An arginine sits amid the aromatic and aliphatic side chains of this site, a positive charge on a largely hydrophobic surface. The target is a DUF3108 domain-containing protein from a Marinimicrobia bacterium, and the binder is a nanobody. All structures and binding effects here are computed predictions, not experimental findings.

Target sequence: MGRLFLTFITSIFLIGQNYNVNVYGISVANANLVMDSATVQLNYKTEGIANVIWPAKNAYSTWFDTTHFAFNKFTKKIKQGPLNQSITIKMEDGMLEYKKSSKKRAKSTHNLFSLMARLRSDSALDLDTKWLEFDHEGVLYNSRFLLAGQDTLSLNGRQIPCNHFRMDIRRSSDESPFYDETDRLMRYAVNENTVRQIWVEQNGIRRIIQANIIANGFPFEIVIQND

Starting nanobody: QVQLVESVGGLVQPGDSLRLSCAASGPLLSLFEFAWFRQVPGKEREFVSHIEDPRNIKYADSVEGRFTISRDSAKRTVYLQMNTLAPEDTAAYYCAARFILAIVGVKEEYFVSWGQGTLVTVSS

Structure prediction before any mutation:
């Protein structure tokens, strides 16, 4: 017996940020990112020749508290190749729950997506060098954003002042993940050897303008499409 | 799309070594990862080895320490060096290709291209 919370996902036109994902100069996917004060949604789809080779459609959603950015719920829906996966992970009163499994967590524990929301919310100086704990699918990590500098990026002829971050991630537990078989995106995102550079708009709604991710030797370039 | 052709296998004695090669052709080879599988007659195809890049290599427990996978991108070729061969290594060996955005795992359905297979026989 559980408490029933009716969550209405009302499509009020929240205009998300659209991104193109390139590897070796080849466009392989598009992503749509929608952040509000308490949620992050990421939708990802292969495109072009990559979609012919391996069609993939992934949706990730995180709900988090607005005070500490501790996540309450994570869902992902993965449709690619023979895999059709639907995952729900909940955090209640310091207990991380997936199916019949549970793990103890600090009440302030982030996930990867609530950390992304902090890039929009916190000042760059408050984030700089600060180690933050997060859970990723049943494994604990520590991460920090390092302010590497300030760059001006050109987007369709406009100059956009950005903070340039590097993000470090270190695994902090020897727990096993809740599941091994899943999408490659989430595996790339938390690997300790992944090099992560992120450019965040200094003004306005503080969008992520570009991310350069070197994962497993592959250089991903993720660039906002301004639509 | 990606085409894979294995080298000729062979008949060898227990304790011998044999090197298999897999020639890859087709568009966008730089966006693929490669693996070797094998199939003993009457059994299901099983994972042998997987190479994502030189630093991310996986082996089946039964071959770890004896087999080595490698890739020469300039020659568009994947190799399987098989050392200390035993009769239980007798199988048809297959080269396989997987797109870099595919599922994490070694199930054969995650691989989009396959070679025709090549027989390796280790005499008893």
């Amino acid at each position: 017996m559980g408490r029933l919370f009716l969550t209405f996902i009302t499509s009020i036109f929240l205009i998300g940020q659209n991104y193109n994902v390139n590897v070796y100069g080849i466009s392989v996917a598009n992503a749509n990112l929608v952040m509000d004060s308490a949620t992050v949604q990421l939708n990802y789809k292969t495109e072009g020749i990559a979609n012919v080779i391996w069609p993939a459609k992934n949706a990730y959603s995180t709900w988090f508290d607005t005070t500490h950015f501790a996540f309450n719920k994570f869902t992902k829906k993965i449709k690619q190749g023979p895999l059709n996966q639907s995952i729900t992970i909940k955090m209640e009163d310091g207990m991380l729950e997936y199916k019949k499994s549970s793990k103890k967590r600090a009440k302030s524990t982030h996930n990867l997506f609530s950390l992304m929301a902090r890039l929009r919310s916190d000042s760059a100086l408050d984030l700089d060098t600060k180690w933050l704990e997060f859970d990723h699918e049943g494994v604990l990590y520590n991460s920090r954003f390092l302010l590497a500098g300030q760059d001006t990026l050109s987007l369709n002829g406009r100059q956009i002042p950005c903070n340039h971050f590097r993000m470090d991630i270190r695994r902090s537990s020897d727990e096993s993940p809740f599941y091994d078989e899943t999408d490659r995106l989430m595996r790339y995102a938390v690997n300790e050897n992944t090099v992560r550079q992120i450019w965040v708009e200094q003004n306005g709604i503080r969008r992520i303008i570009q991310a350069n991710i070197i994962a497993n030797g592959f250089p991903f370039e993720i660039v906002i499409q301004n639509d | 799309q990606v085409q894979l052709v294995e080298s000729v296998g062979g008949l060898v004695q227990p304790g011998d070594s044999l090197r298999l090669s897999c020639a890859a052709s087709g568009p966008l080879l730089s966006l693929f990862e490669f693996a070797w599988f094998r199939q003993v007659p009457g059994k299901e195809r099983e994972f042998v080895s997987h190479i994502e890049d030189p630093r991310n290599i996986k082996y089946a427990d039964s071959v770890e320490g004896r087999f080595t996978i490698s890739r020469d991108s300039a020659k568009r070729t994947v190799y399987l060096q098989m050392n200390t061969l035993a009769p239980e290594d007798t199988a048809a060996y297959y080269c396989a290709a997987r797109f870099i955005l595919a599922i994490v795992g070694v199930k054969e359905e995650y691989f989009v291209s396959w070679g025709q297979g090549t027989l390796v026989t280790v005499s008893s």

Numbering runs sequentially along each chain, without an antibody scheme, making that arginine target R184. Each variant edits the template, the best nanobody so far.

What happens with R98Y and F99D in CDR3? Binder R98 lies near the like charge of target R184, while F99 rests against target A50, I53 and W54. The pair is predicted to destabilize the complex severely, and no reliable pose emerges. Placing aspartate against a hydrophobic patch probably costs more than any relief of repulsion returns.

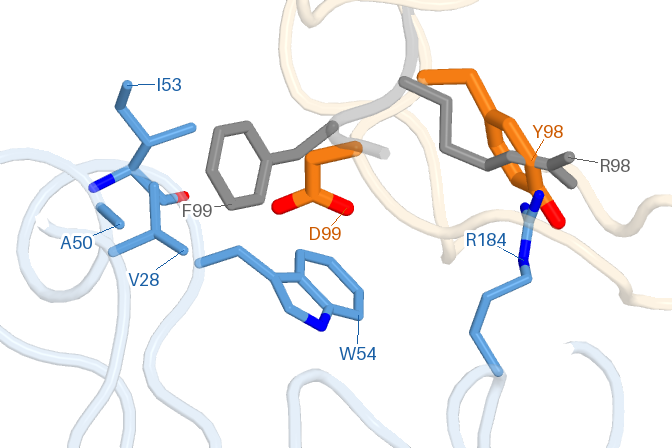
F99D and R98Y laid onto the template's pose, with old side chains gray, new ones orange, and target residues including A50, I53, W54 and R184 blue. These views use one predicted model apiece and draw its polar contacts as dashes; some don't hold up in repeat predictions, and the text doesn't count them.

How do S30D and L101S fare? In CDR1, S30 touches target Y24; in CDR3, L101 meets target V28 and F220. The predicted loss is large, leaving the nanobody's placement uncertain. Serine likely cannot fill the leucine's nonpolar space, though the added charge may also hurt.

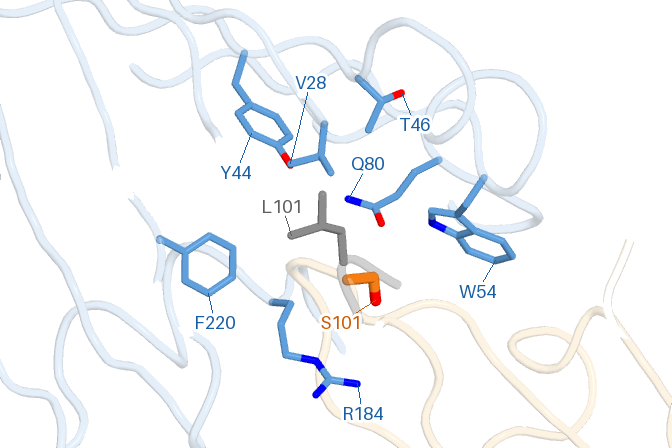
L101S laid onto the template's pose, near target V28, W54 and F220.

What follows from L31K with Y110F? Binder L31 lies against target V23, Y24 and I26. Y110 contacts target P82 and E181, hydrogen bonding to the latter. These edits are expected to reduce affinity sharply, and the geometry is unresolved. A charge among hydrophobic residues and the removal of a bonding hydroxyl are both plausible causes.

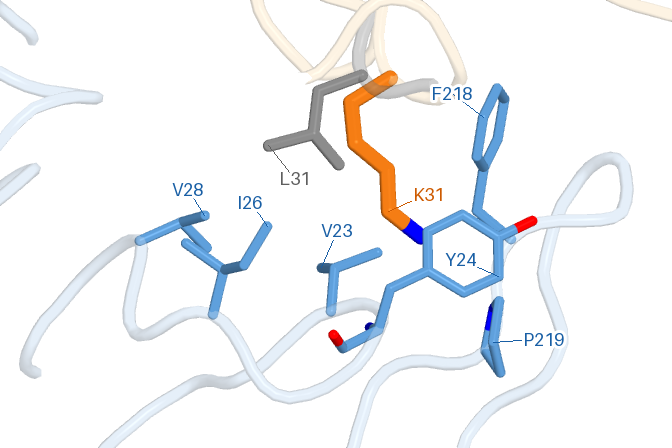
L31K laid onto the template's pose, beside target V23, Y24 and I26.

What about E33N and I100F? In CDR1, E33 forms a salt bridge with target R184 and touches F218. I100 meets target V23 and F218, with a backbone hydrogen bond to Y188. The combination is predicted to be beneficial and becomes the template. F100 keeps those contacts and reaches target F220, while N33 only grazes target Y188 and F218. Binder L101 shifts from target V28 to L185 and Y188, and the backbone of binder I103 bonds to target R184. Fuller aromatic packing may outweigh the lost salt bridge.

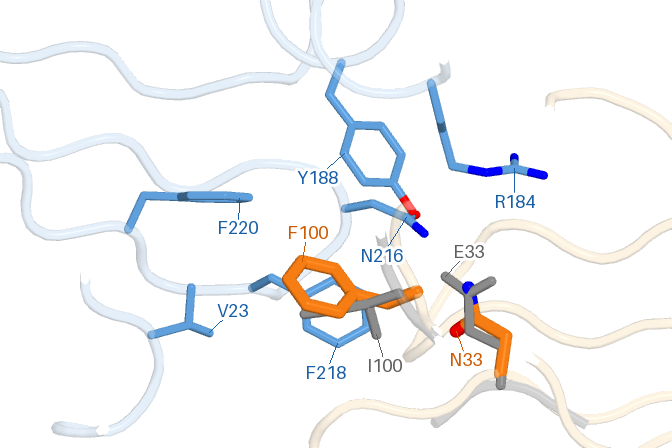
I100F and E33N among target V23, R184, Y188, F218 and F220.

How does CDR3 respond to I103H and V104H? I103 nestles among target W54, Q80, P82, L83 and T182. V104 touches target R184 and R187 and pairs backbone to backbone with T182. The result is a large predicted loss. H103 bonds to the backbone of target T182 but leaves W54, Q80 and P82, while H104 retains only target R187. Polar rings seem to fit here less well than branched aliphatic side chains.

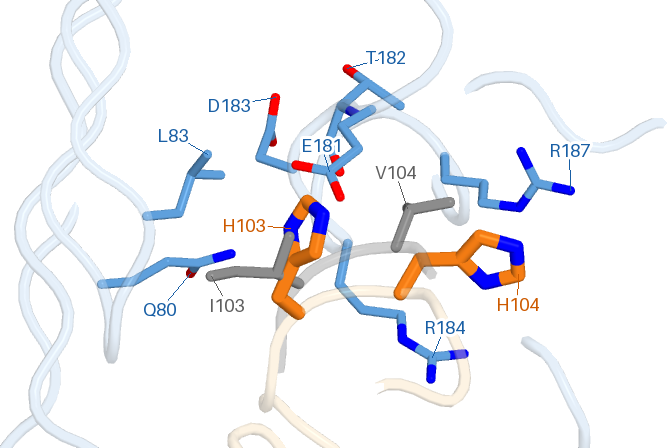
I103H and V104H with target Q80, L83, E181, T182 and R187.

What do two glutamates, V104E and Y110E, do? V104 lies along target T182, R184 and R187, and Y110 against target P82 and E181. They are predicted to be strongly deleterious, yielding no dependable pose. Despite the nearby arginines, the target's acidic D180, E181 and D183 may repel the new charges.

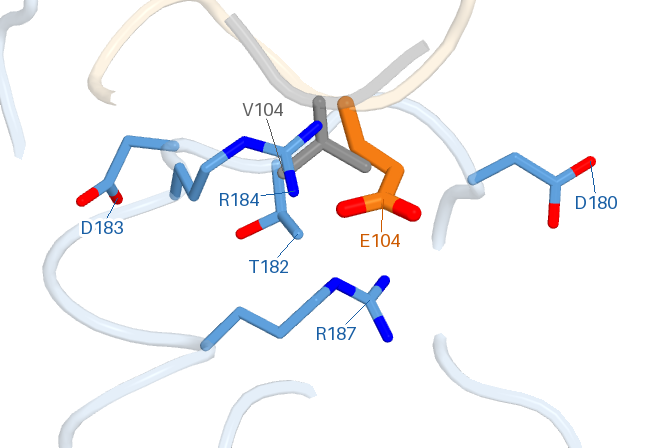
V104E near target D180, T182, D183, R184 and R187.

What comes of pairing F32V with A102W? Binder F32 contacts target I53, while A102 touches target W54 and bonds through its backbone to R184. Predicted affinity falls steeply, and no clear binding mode remains. Tryptophan may be too bulky for the alanine's space, although the smaller residue at 32 could contribute.

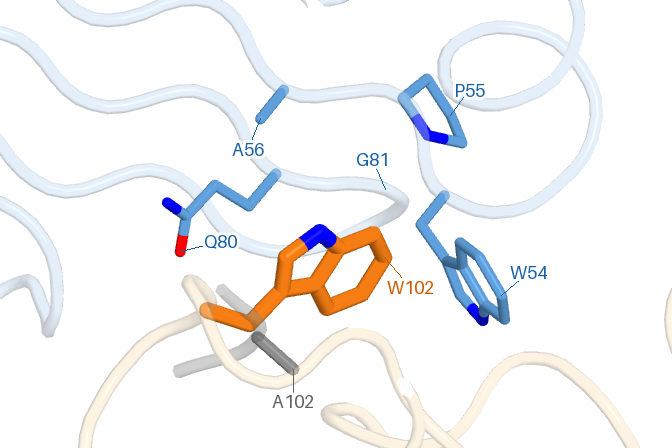
A102W beside target W54, P55 and Q80.

And if F32V comes with N56S? F32 again starts against target I53, while N56 in CDR2 brushes target N216. This pair is expected to reduce affinity, though less drastically. V32 has no lasting contact, S56 still only skims target N216, and binder F100 loses its bond to target Y188. The missing ring probably matters, and the comparison suggests that A102W added harm of its own.

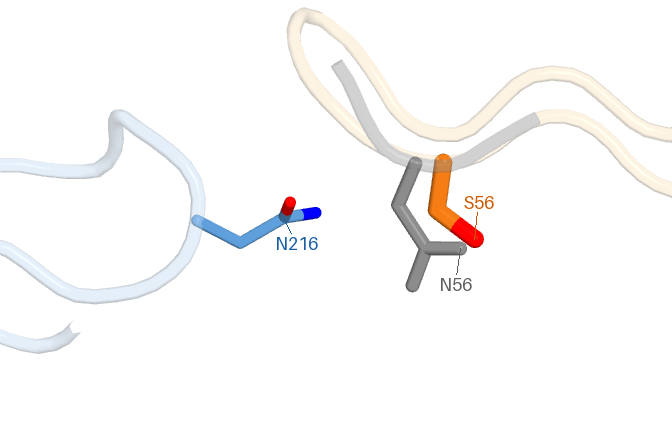
N56S next to target N216.

Where do R98Y and Y110A lead? R98 neighbours target R184, and Y110 covers target P82 while bonding to E181. Together they are predicted to destabilize the complex markedly. Y98 makes only glancing contact with target R184, as does A110 with target W54 and L83, and binder I103 loses target W54. Removing the tyrosine's packing and bond is a likely cause, but R98Y may share the blame.

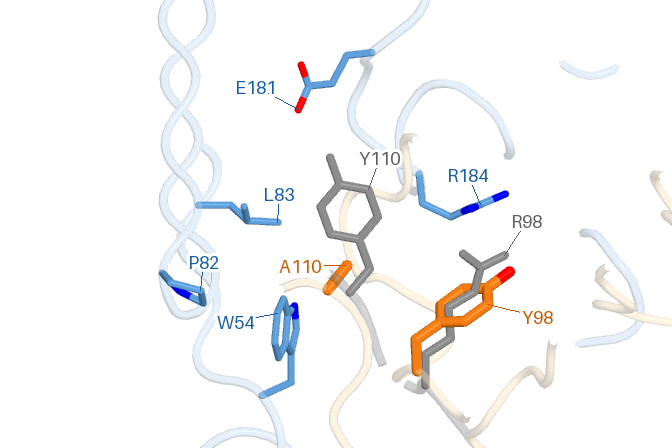
Y110A and R98Y with target W54, P82, L83, E181 and R184.

What is the effect of L28Y with D53N? In CDR1, L28 rests on target I26 and I49; in CDR2, D53 just reaches target N216 and G217. The edits are expected to enhance affinity, and both join the template. Y28 keeps the same partners, while N53 hydrogen bonds to the backbone and side chain of target N216. An amide can donate hydrogen bonds where a carboxylate cannot, which may help, as may tyrosine's broader surface.

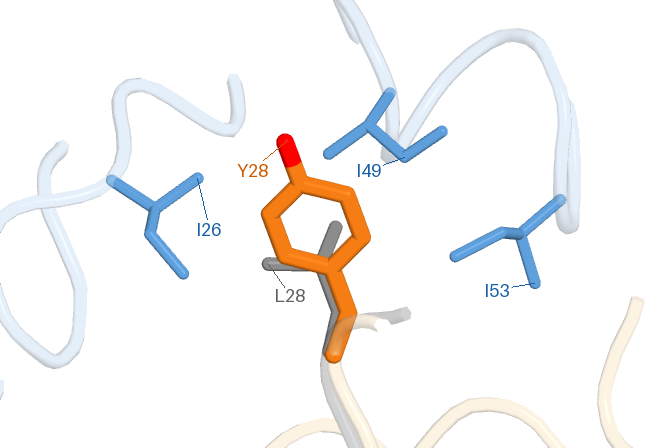
L28Y beside target I26, I49 and I53.

How do N56F and V106P compare with this template? N56 now touches and hydrogen bonds to target N216, whereas V106 has no regular partner. There is a predicted loss. F56 scarcely meets target N216, and binder E52 loses a bond to target Y188. Phenylalanine's inability to replace the amide's bond may be responsible, or proline may constrain CDR3.

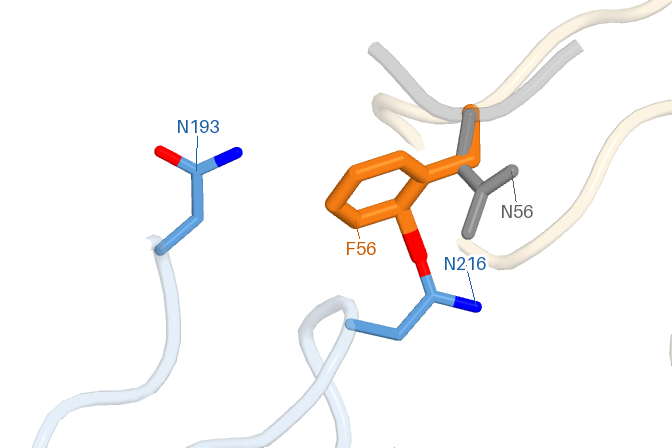
N56F near target N193 and N216.

What changes with F100V and K107H? F100 sits among target V23, F218 and F220, and K107 forms a salt bridge with target E181. The variant is predicted to be highly deleterious. V100 makes a backbone bond to target Y188 but packs against F218 alone, and H107 replaces the salt bridge with a hydrogen bond. Both reduced packing and weaker charge pairing probably count.

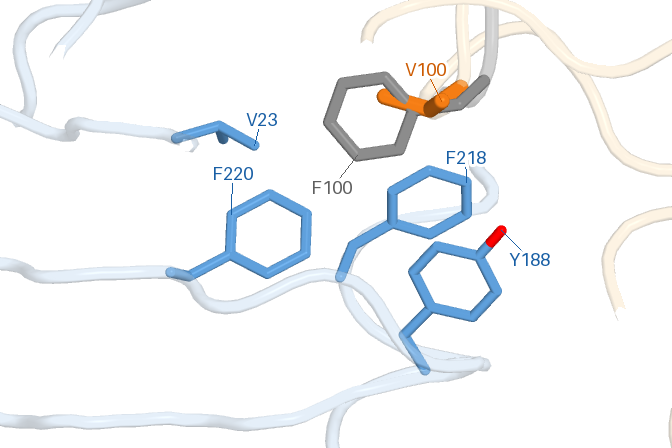
F100V among target V23, Y188, F218 and F220.

What do A102S and G105P bring? A102 meets target W54 and bonds through its backbone to R184, which binder G105 lightly touches. A large predicted loss follows, without a trustworthy structure. The hydroxyl may be poorly accommodated, or proline may forbid a loop shape that glycine allows.

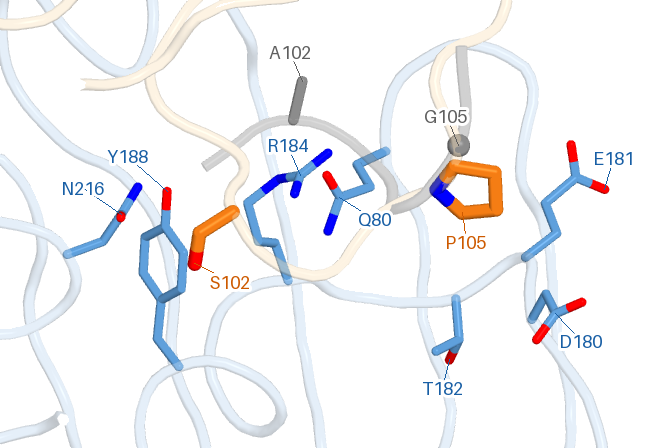
A102S and G105P laid onto the template's pose, near target Q80, T182 and R184.

How do two arginines, S30R and I103R, perform? S30 touches target Y24, while I103 is surrounded by target W54, Q80, P82, L83, E181 and T182. They are expected to reduce affinity greatly, and no convincing pose is found. A long cation at 103 could crowd that pocket and repel target R184, though S30R cannot be excluded.

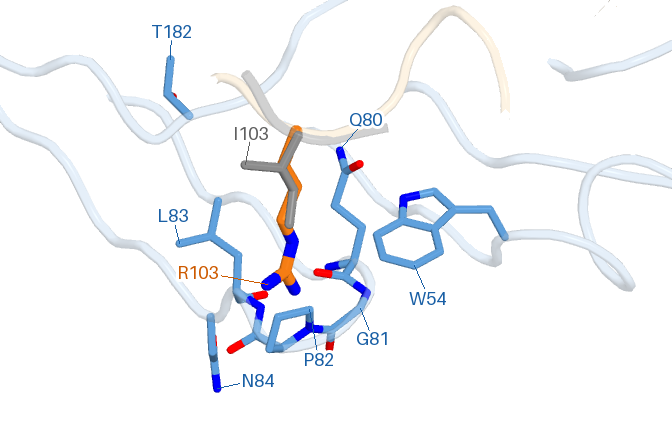
I103R among target W54, Q80, P82, L83 and T182.

What results from S30I and I57T? S30 lies against target Y24, and I57 in CDR2 makes no persistent contact. The pair is predicted to stabilize the complex and is carried forward. I30 still meets target Y24. Binder N53 now bonds to target Y24 and touches F218, while binder N56 lets go of target N216. Isoleucine may suit the aromatic ring better, but I57T could act by reshaping CDR2; the contacts do not settle which.

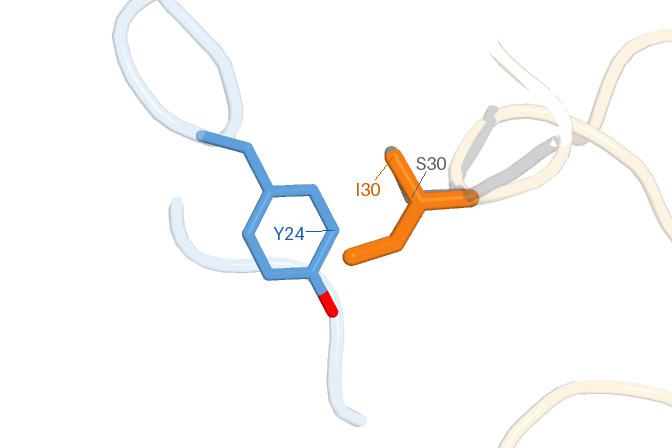
S30I beside target Y24.

This last variant is the best overall, combining L28Y, S30I, E33N, D53N, I57T and I100F for a large predicted gain over the start, with a confidently modelled interface.

Final nanobody: QVQLVESVGGLVQPGDSLRLSCAASGPYLILFNFAWFRQVPGKEREFVSHIENPRNTKYADSVEGRFTISRDSAKRTVYLQMNTLAPEDTAAYYCAARFFLAIVGVKEEYFVSWGQGTLVTVSS

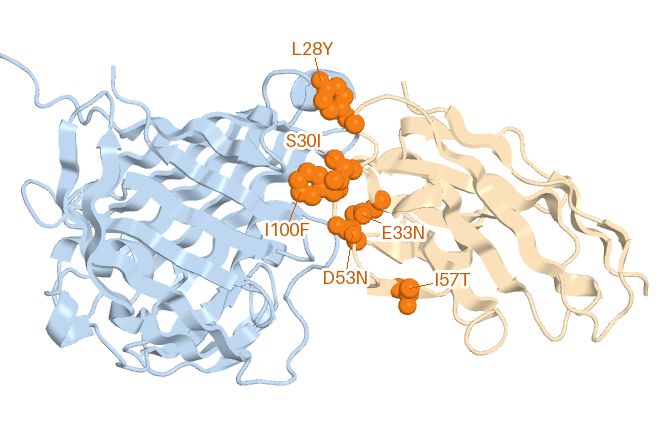
The whole final complex, with the target pale blue, the binder pale orange, and side chains that differ from the start as orange spheres.

The predictions favor a hydrophobic CDR3 core: aromatic F99 against target I53 and W54, aromatic F100 against target V23, F218 and F220, aliphatic residues at binder 101, 103 and 104, and a small alanine at 102. Target R184 is met by backbone hydrogen bonds and a salt bridge from binder E52, while target E181 pairs with binder K107 and Y110. Around this core, they favor hydrophobic or aromatic side chains at binder 28, 30, 31 and 32, and an amide at 53 near target Y24 and N216.

They disfavor charges on the hydrophobic patches, acids facing the target's acidic loop, smaller replacements for the contacting rings, and bulk at binder 102 or proline at 105 or 106. Because every variant carries two edits, each single-position preference remains an inference.